# Mutating a minibinder against a GntR-type helix-turn-helix protein

The target is an HTH gntR-type domain-containing protein from Bacillota.

Target sequence: MEQKAALPVDKAYEYIKTRIMDGRFHPSQKLIENDLAQSIGASRNTIKKALLKLEQENLVILEPNKGAKIKAFELQEIKNYLEIREVLEGAILRRTAKTISTSDIKALEDLIEQMKEFAASNNLNGYSQCNQQFHEIIYRASENQEAVALVKQIKTQLQRLQLRTNLVPGRIEQSIQEHQQILAALKANDGSAAQKAVIAHITHLRETIDANYQQLI

Starting binder: MEPLTIEELKEGLEEAKKTGDPKKLLEEFYESIYDYAKNGEFNKETAKEFVKIRRELIEIEEKQ

The predicted pose of the binder on its target:
């Protein structure tokens, strides 16, 4: 009969994770267990459990008897992760372009139109959600879910940095054009073109981060 | 057709350096990555090897 009192742990976890993802908790920022317990209205043990879950997701580094520190990536680490994404997503898209369904292609078309609408209205959250859904459709269409899982691990770790690139002038317009190129290749069932388009997309993201690193951390 | 191993890709890279034509090997490179990932063989060590090979293939392609 013991019900999960998981609401306190889940609430603490979501409180902290949301602030990590939207940047209110900055990279390398230290989180003190007692301070979090007071802020959230939770026991210290509840905070420890929430921080352990976040560490398992590689979002924080636990510091025994102190709390945690927000995971921070150096520029070279970010570039290395993005290079790994280029090879994996290139391989995924090359194969997926040959088998993707007409209904998935239609859904991708609709998402690009929604991305344009959100961009025109400066709705960055809506834009980011459409971008995530666009890639999720492609990943679900892949016959290689092991490769997809690896890509998702990297994307989760870099998500807050990628979201901040939407604030770089010109990046959203460039990104929409990149998604249009990916869609065009998928509509043509052209594996080589899809591979090149997704690699260019990630390369441009890497270049944007490289040029703006100090402003994005 | 069987996807290439990393060792076979390295051999093909040496041939591509001599001919200056990386095009066919680039196609096989991505098929190899797909296969390694599918078989659970894409890990930290093999990822480093793939990234190095890719960098060299891009350099050959850029000389054109």
């Amino acid at each position: 009969m013991e019900q999960k009192a998981a609401l306190p742990v889940d609430k603490a976890y979501e409180y902290i994770k949301t602030r990590i993802m939207d940047g209110r908790f900055h990279p390398s920022q230290k989180l003190i267990e007692n301070d979090l317990a007071q802020s959230i209205g939770a026991s210290r043990n509840t905070i420890k459990k929430a921080l352990l879950k976040l560490e398992q997701e590689n979002l924080v580094i636990l510091e025994p008897n102190k709390g945690a520190k927000i995971k921070a990536f150096e520029l070279q680490e970010i570039k290395n992760y993005l290079e790994i994404r280029e090879v994996l997503e290139g391989a995924i898209l090359r194969r997926t372009a040959k088998t993707i369904s007409t209904s998935d292609i239609k859904a991708l078309e609709d998402l690009i139109e929604q991305m344009k609408e959100f961009a025109a209205s400066n709705n960055l959250n809506g834009y980011s959600q459409c971008n995530q859904q666009f890639h999720e459709i492609i990943y679900r269409a892949s016959e290689n879910q092991e490769a997809v899982a690896l890509v998702k691990q990297i994307k989760t770790q870099l998500q807050r940095l990628q979201l901040r690139t939407n604030l770089v002038p010109g990046r959203i317009e460039q990104s929409i054009q990149e998604h249009q190129q990916i869609l065009a290749a998928l509509k043509a069932n052209d594996g080589s073109a899809a591979q090149k388009a997704v690699i260019a997309h990630i390369t441009h993201l890497r270049e944007t981060i490289d040029a703006n690193y100090q402003q994005l951390i | 057709m069987e996807p290439l191993t990393i060792e076979e890709l390295k051999e093909g890279l040496e041939e591509a350096k001599k001919t200056g034509d990386p095009k066919k090997l680039l196609e096989e490179f991505y098929e190899s990555i797909y296969d390694y990932a599918k078989n659970g063989e894409f890990n930290k060590e093999t990822a480093k090897e793939f990234v190095k090979i890719r960098r060299e293939l891009i350099e050959i392609e850029e000389k054109q």

All structures and outcomes here come from computation, so better and worse refer to predictions, never to measured affinity.

## Step 1: Lys38Ile, Phe42Tyr

The starting binder, our first template, receives isoleucine in place of Lys38 and tyrosine in place of Phe42. Lys38 grazes target Asn144 and Glu146, while Phe42, in a loop, rests on target Ile84, Val87, Leu88 and Leu150.

The pair is predicted to impair binding severely, and is dropped. No reliable pose emerges. A hydroxyl may suit that hydrophobic patch poorly, though either mutation could be responsible.

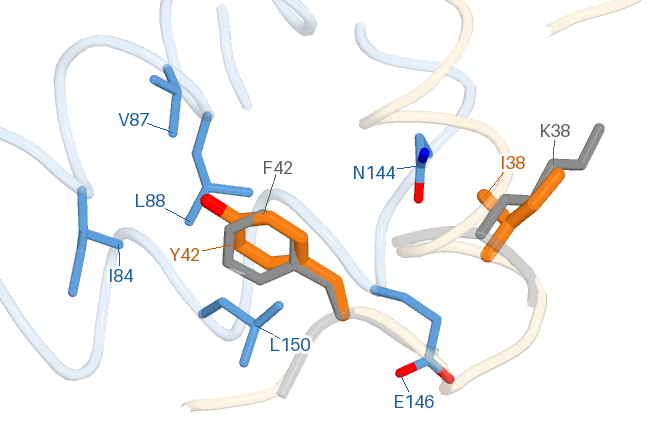
Phe42Tyr and Lys38Ile overlaid on the template's pose near target Ile84, Leu88 and Asn144, with old side chains gray, new ones orange and target residues blue. In every panel, a dashed line is a polar contact in that particular model; the text follows the consensus of the predictions, so the two can differ.

## Step 2: Tyr30Phe, Ile58Arg

We put phenylalanine in place of Tyr30 and arginine in place of Ile58. Tyr30, on helix 2, lies against target Val87, Gly90, Ala91, Gln195 and Ile199. Ile58, on helix 3, has no lasting target contact.

The modelled interface improves greatly, and this becomes the template. Phe30 keeps the same neighbors. Arg58 forms a salt bridge with target Glu86, despite the like charge of target Arg206 nearby, and binder Lys38 now hydrogen-bonds to the backbone of target Glu143. Both the new charge pair and a less polar ring could contribute.

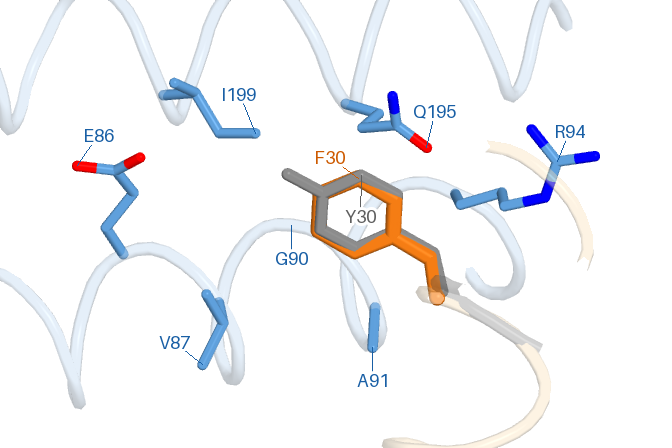
Tyr30Phe among target Val87, Gly90, Ala91, Gln195 and Ile199.

## Step 3: Leu26Tyr, Phe30Tyr

Tyrosine goes in place of both Leu26, which makes no steady target contact, and Phe30, which covers the surface around target Gly90.

The variant scores far below the template and is discarded. Tyr26 gains no partner and Tyr30 packs as before. Binder Arg54 adds packing on target Glu86, while Lys38 loses its backbone hydrogen bond. These small shifts hardly explain so large a drop.

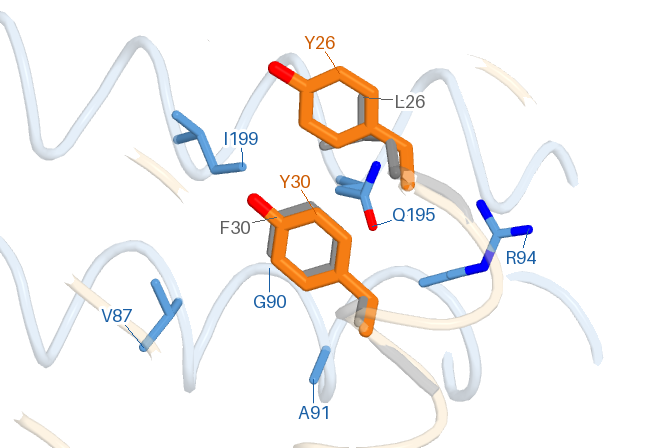
Phe30Tyr and Leu26Tyr, with target Val87, Gly90, Ala91 and Ile199.

## Step 4: Glu31Asp, Tyr34Trp

Next come aspartate in place of Glu31 and tryptophan in place of Tyr34. Glu31 forms salt bridges with target Arg94 and Arg95. Tyr34 touches target Ala91, Arg95 and Asn144, with a backbone hydrogen bond to the last.

This design is predicted to bind better and takes over as template. All those interactions survive, Trp34 also reaches target Ile92 and Glu143, and binder Lys38 gains a salt bridge with target Glu146. The larger ring plausibly buries more surface, although it is not tested alone.

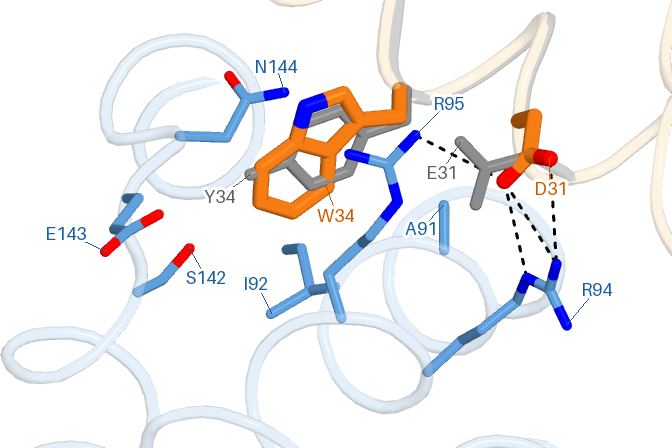
Tyr34Trp and Glu31Asp beside target Ile92, Arg94, Arg95 and Asn144.

## Step 5: Asp31Glu, Glu41Lys

We try glutamate in place of Asp31, the partner of target Arg94 and Arg95, and lysine in place of Glu41, a loop residue without steady target contact.

The prediction is essentially unchanged, so the template stays. Glu31 makes the same salt bridges and Lys41 finds no partner. Either acid seems able to serve these arginines.

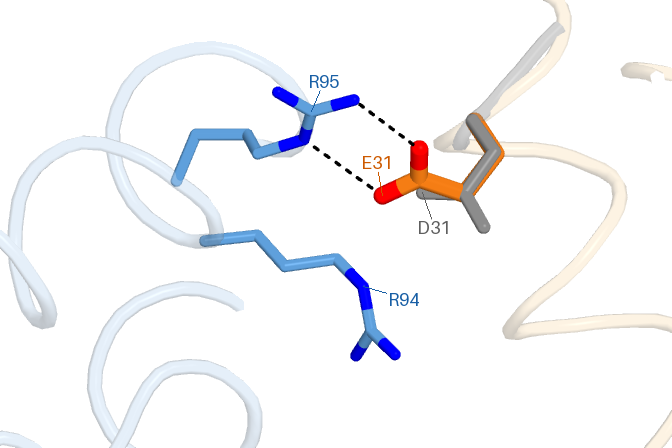
Asp31Glu facing target Arg94 and Arg95.

## Step 6: Glu27Arg, Phe30Leu

This step has arginine in place of Glu27, which leans on target Arg94, and leucine in place of Phe30, which spans target Val87 to Ile199.

It comes out far behind in the prediction, with no dependable pose, and is rejected. Arg27 may repel target Arg94, and leucine may cover less surface than a flat ring.

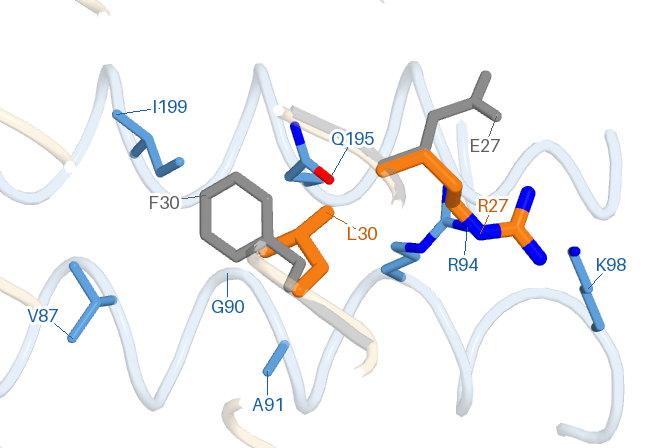
Phe30Leu and Glu27Arg on the template's pose, near target Gly90, Arg94, Lys98 and Ile199.

## Step 7: Glu27Arg, Lys38Leu

Arginine in place of Glu27, beside target Arg94, is now paired with leucine in place of Lys38. The lysine engages the backbone of target Glu143, along with Asn144 and Glu146.

The modelled interface deteriorates sharply, leaving the pose uncertain and the template unchanged. Leucine cannot supply lysine's polar interactions. Arg27, shared with the previous step, is also suspect, but neither step isolates it.

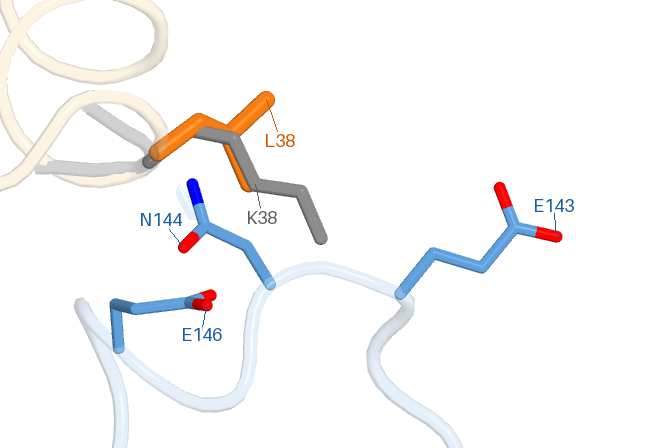
Lys38Leu overlaid on the template's pose by target Glu143, Asn144 and Glu146.

## Step 8: Ala16Val, Asp31Glu, Ile33Val, Arg54His

Here we have valine in place of Ala16, glutamate in place of Asp31, valine in place of Ile33 and histidine in place of Arg54. Ala16 has no steady target contact, and Asp31 pairs with target Arg94 and Arg95. Ile33 sits on target Val87, Leu88 and Ala91, while Arg54 touches target Val87 and pairs with Glu86.

The combination scores above the template and replaces it. Val16 still makes no steady contact, Val33 keeps its neighbors, and Glu31 adds packing on target Arg94. His54 gives up the salt bridge but reaches target Ile199, and binder Arg58 gains a hydrogen bond to target Thr203. Perhaps Arg58 suffices for target Glu86, freeing position 54 for packing, but no single mutation can claim the gain.

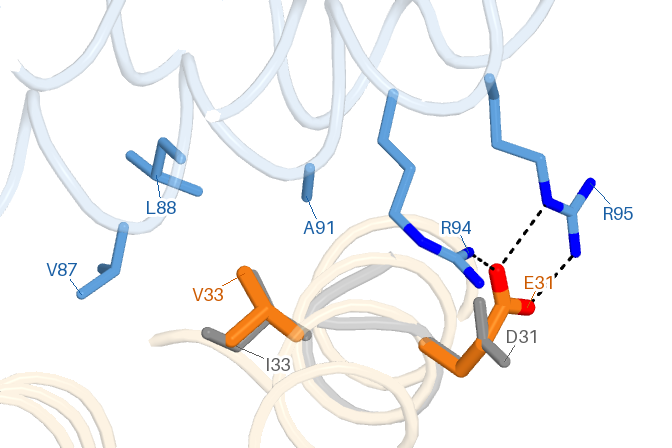
Ile33Val and Asp31Glu against target Val87, Leu88, Ala91, Arg94 and Arg95.

## Step 9: Val33Leu, Phe42Leu

Leucine is placed at two sites, in place of Val33 and of Phe42. Both contact target Val87 and Leu88, with Phe42 extending to Ile84 and Leu150.

The variant is predicted to bind much worse and is set aside. It has no trustworthy pose. Since both mutations remain hydrophobic, shape probably matters on this patch.

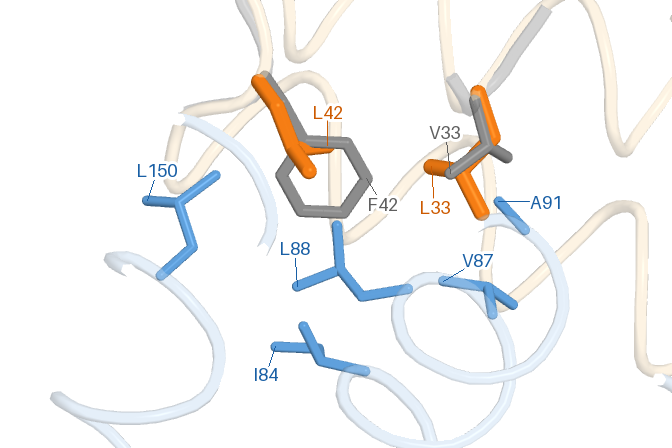
Phe42Leu and Val33Leu on the template's pose, with target Ile84, Val87, Leu88 and Leu150.

## Step 10: Phe30Tyr, His54Gln

We put tyrosine in place of Phe30 and glutamine in place of His54. Both original rings touch target Val87 and Ile199.

The two designs come out about level in the prediction, and the template is kept. Tyr30 trades target Val87 for Arg94, and Gln54 loses target Ile199. Binder Glu61 gains a salt bridge with target Lys196, while Glu31 loses its bridge to target Arg94 and Trp34 leaves target Ala91. Gains and losses may cancel. Tyr30 is tolerated here, which casts suspicion on Tyr26 in step 3.

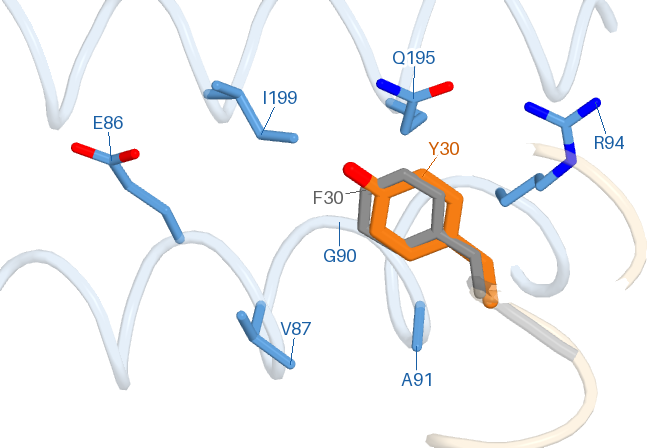
Phe30Tyr near target Val87, Gly90, Arg94 and Ile199.

## Step 11: Glu31Trp, Ala37Met, Arg55Lys, Arg58His

The mutations are tryptophan in place of Glu31, methionine in place of Ala37, lysine in place of Arg55 and histidine in place of Arg58. The originals contact, respectively, target Arg94 and Arg95, Ala147, Glu83, and Glu86 and Thr203.

Together they are predicted to impair binding heavily, and none is retained. The pose is unresolved. Likely costs include the charges lost at 31 and 58, and crowding where a small alanine fitted.

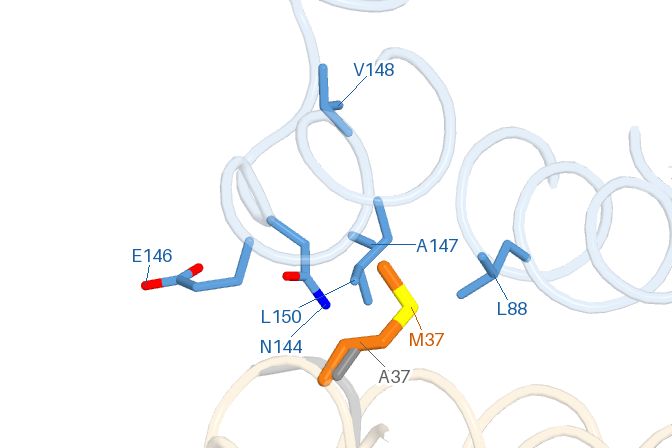
Ala37Met overlaid on the template's pose near target Leu88, Ala147 and Leu150.

## Step 12: Phe30Met, Glu31Tyr, Phe42Met, Arg55Lys

Methionine goes in place of Phe30 and Phe42, tyrosine in place of Glu31, and lysine in place of Arg55. The phenylalanines flank target Val87, Glu31 pairs with target Arg94 and Arg95, and Arg55 with target Glu83.

This variant scores far below the template, which stands. With no credible pose, we can only infer that flexible chains replace the rings poorly, or that the acid is missed.

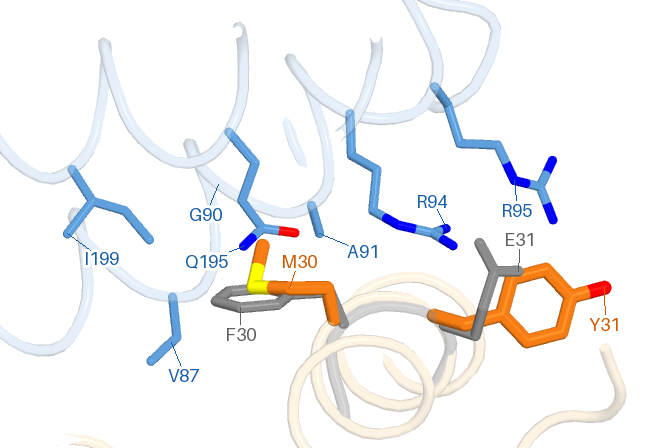
Phe30Met and Glu31Tyr on the template's pose, by target Val87, Arg94, Arg95 and Ile199.

## Step 13: Trp34Tyr, Val51Arg

We try tyrosine in place of Trp34, which lies between target Arg95 and Asn144, and arginine in place of Val51, which touches target Glu83 and Ile84.

The modelled interface deteriorates badly, with no settled pose, so both are dropped. Earlier templates docked with Tyr34, making the bulky Arg51 the likelier cause, despite the nearby acid.

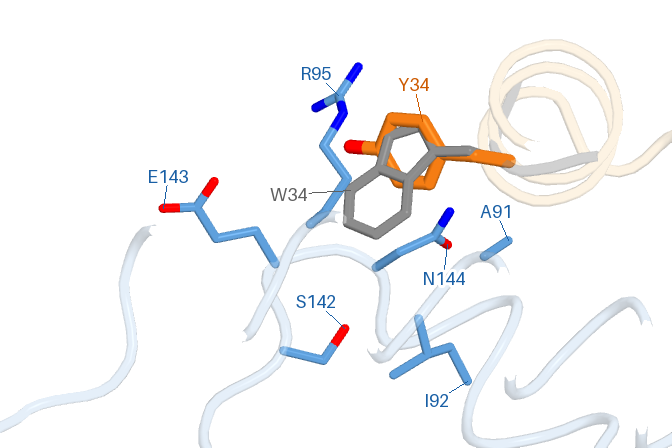
Trp34Tyr overlaid on the template's pose among target Ala91, Ile92, Arg95 and Asn144.

## Step 14: Lys38Ser, Val51Tyr

Now serine stands in place of Lys38, the partner of target Glu143 and Glu146, and tyrosine in place of Val51, next to target Glu83 and Ile84.

The design falls far behind in the prediction and is not adopted. Its placement is uncertain. Serine probably cannot reach lysine's partners, and position 51 may again lack room.

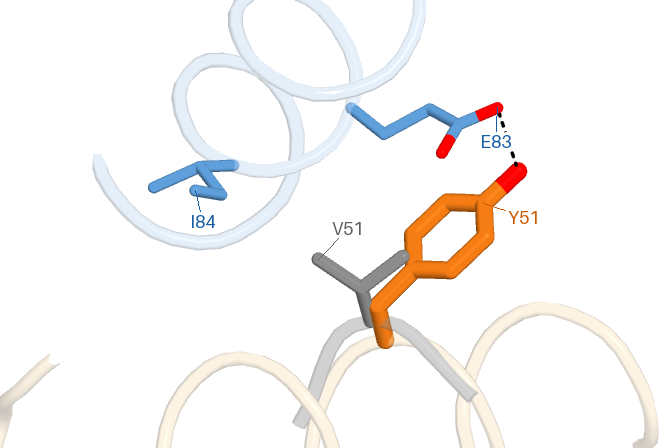
Val51Tyr beside target Glu83 and Ile84.

## Step 15: Trp34Lys, Arg58Ser

We put lysine in place of Trp34, which packs around target Ile92 and Arg95, and serine in place of Arg58, which bonds to target Glu86 and Thr203.

Binding is predicted to be far worse, without a convincing pose, and the template remains. Lysine would remove a broad ring and bring positive charge near target Arg95, while serine would forfeit the salt bridge.

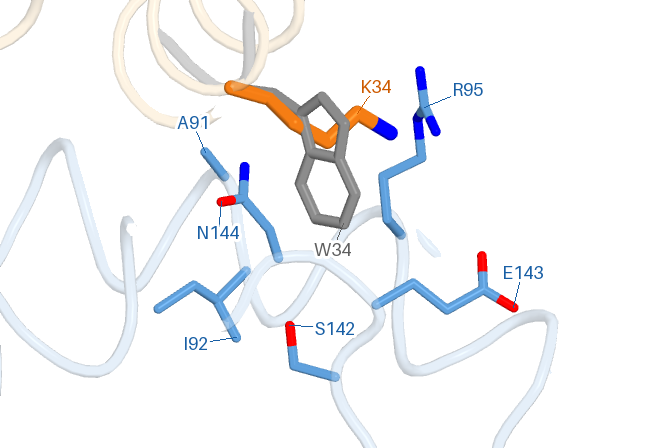
Trp34Lys on the template's pose near target Ile92, Arg95, Glu143 and Asn144.

## The resulting design

The best design is the step 8 template, which carries Val16, Phe30, Val33, Trp34, His54 and Arg58, with Glu31 restored. It scores far above the start and has a confidently modelled interface.

Final binder: MEPLTIEELKEGLEEVKKTGDPKKLLEEFFESVWDYAKNGEFNKETAKEFVKIHRELREIEEKQ

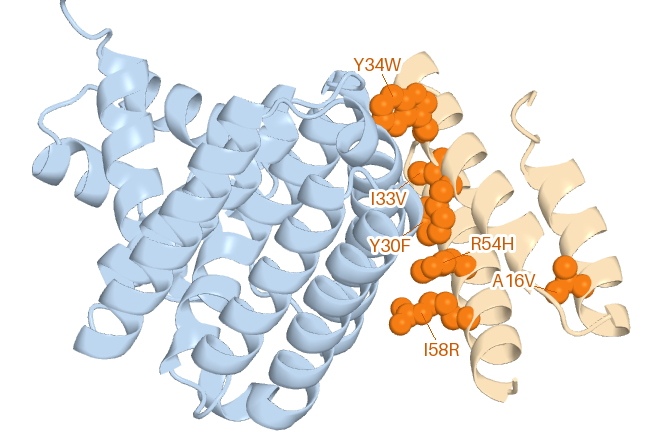
The final complex, with the target pale blue, the binder pale orange and side chains that differ from the start as orange spheres.

## What this target wants

The predictions favor a hydrophobic center over target Ile84, Val87, Leu88, Ala91 and Ile199. The binder supplies it with phenylalanine at 29 and 42, an aromatic ring at 30, valine or isoleucine at 33, and preferably tryptophan at 34. Position 54 can help with packing and need not make a salt bridge.

Around this center, they favor complementary charges: an acid at binder position 31 for target Arg94 and Arg95, Lys38 for target Glu146 and the Glu143 backbone, Arg55 for target Glu83, and Arg58 for target Glu86 and Thr203.

They disfavor designs that replace Phe42, put a nonaromatic residue at 30 or 34, enlarge Ala37 or Val51, place arginine at 27, or remove those charges. Because every step combines mutations, each of these preferences for a single position remains an inference.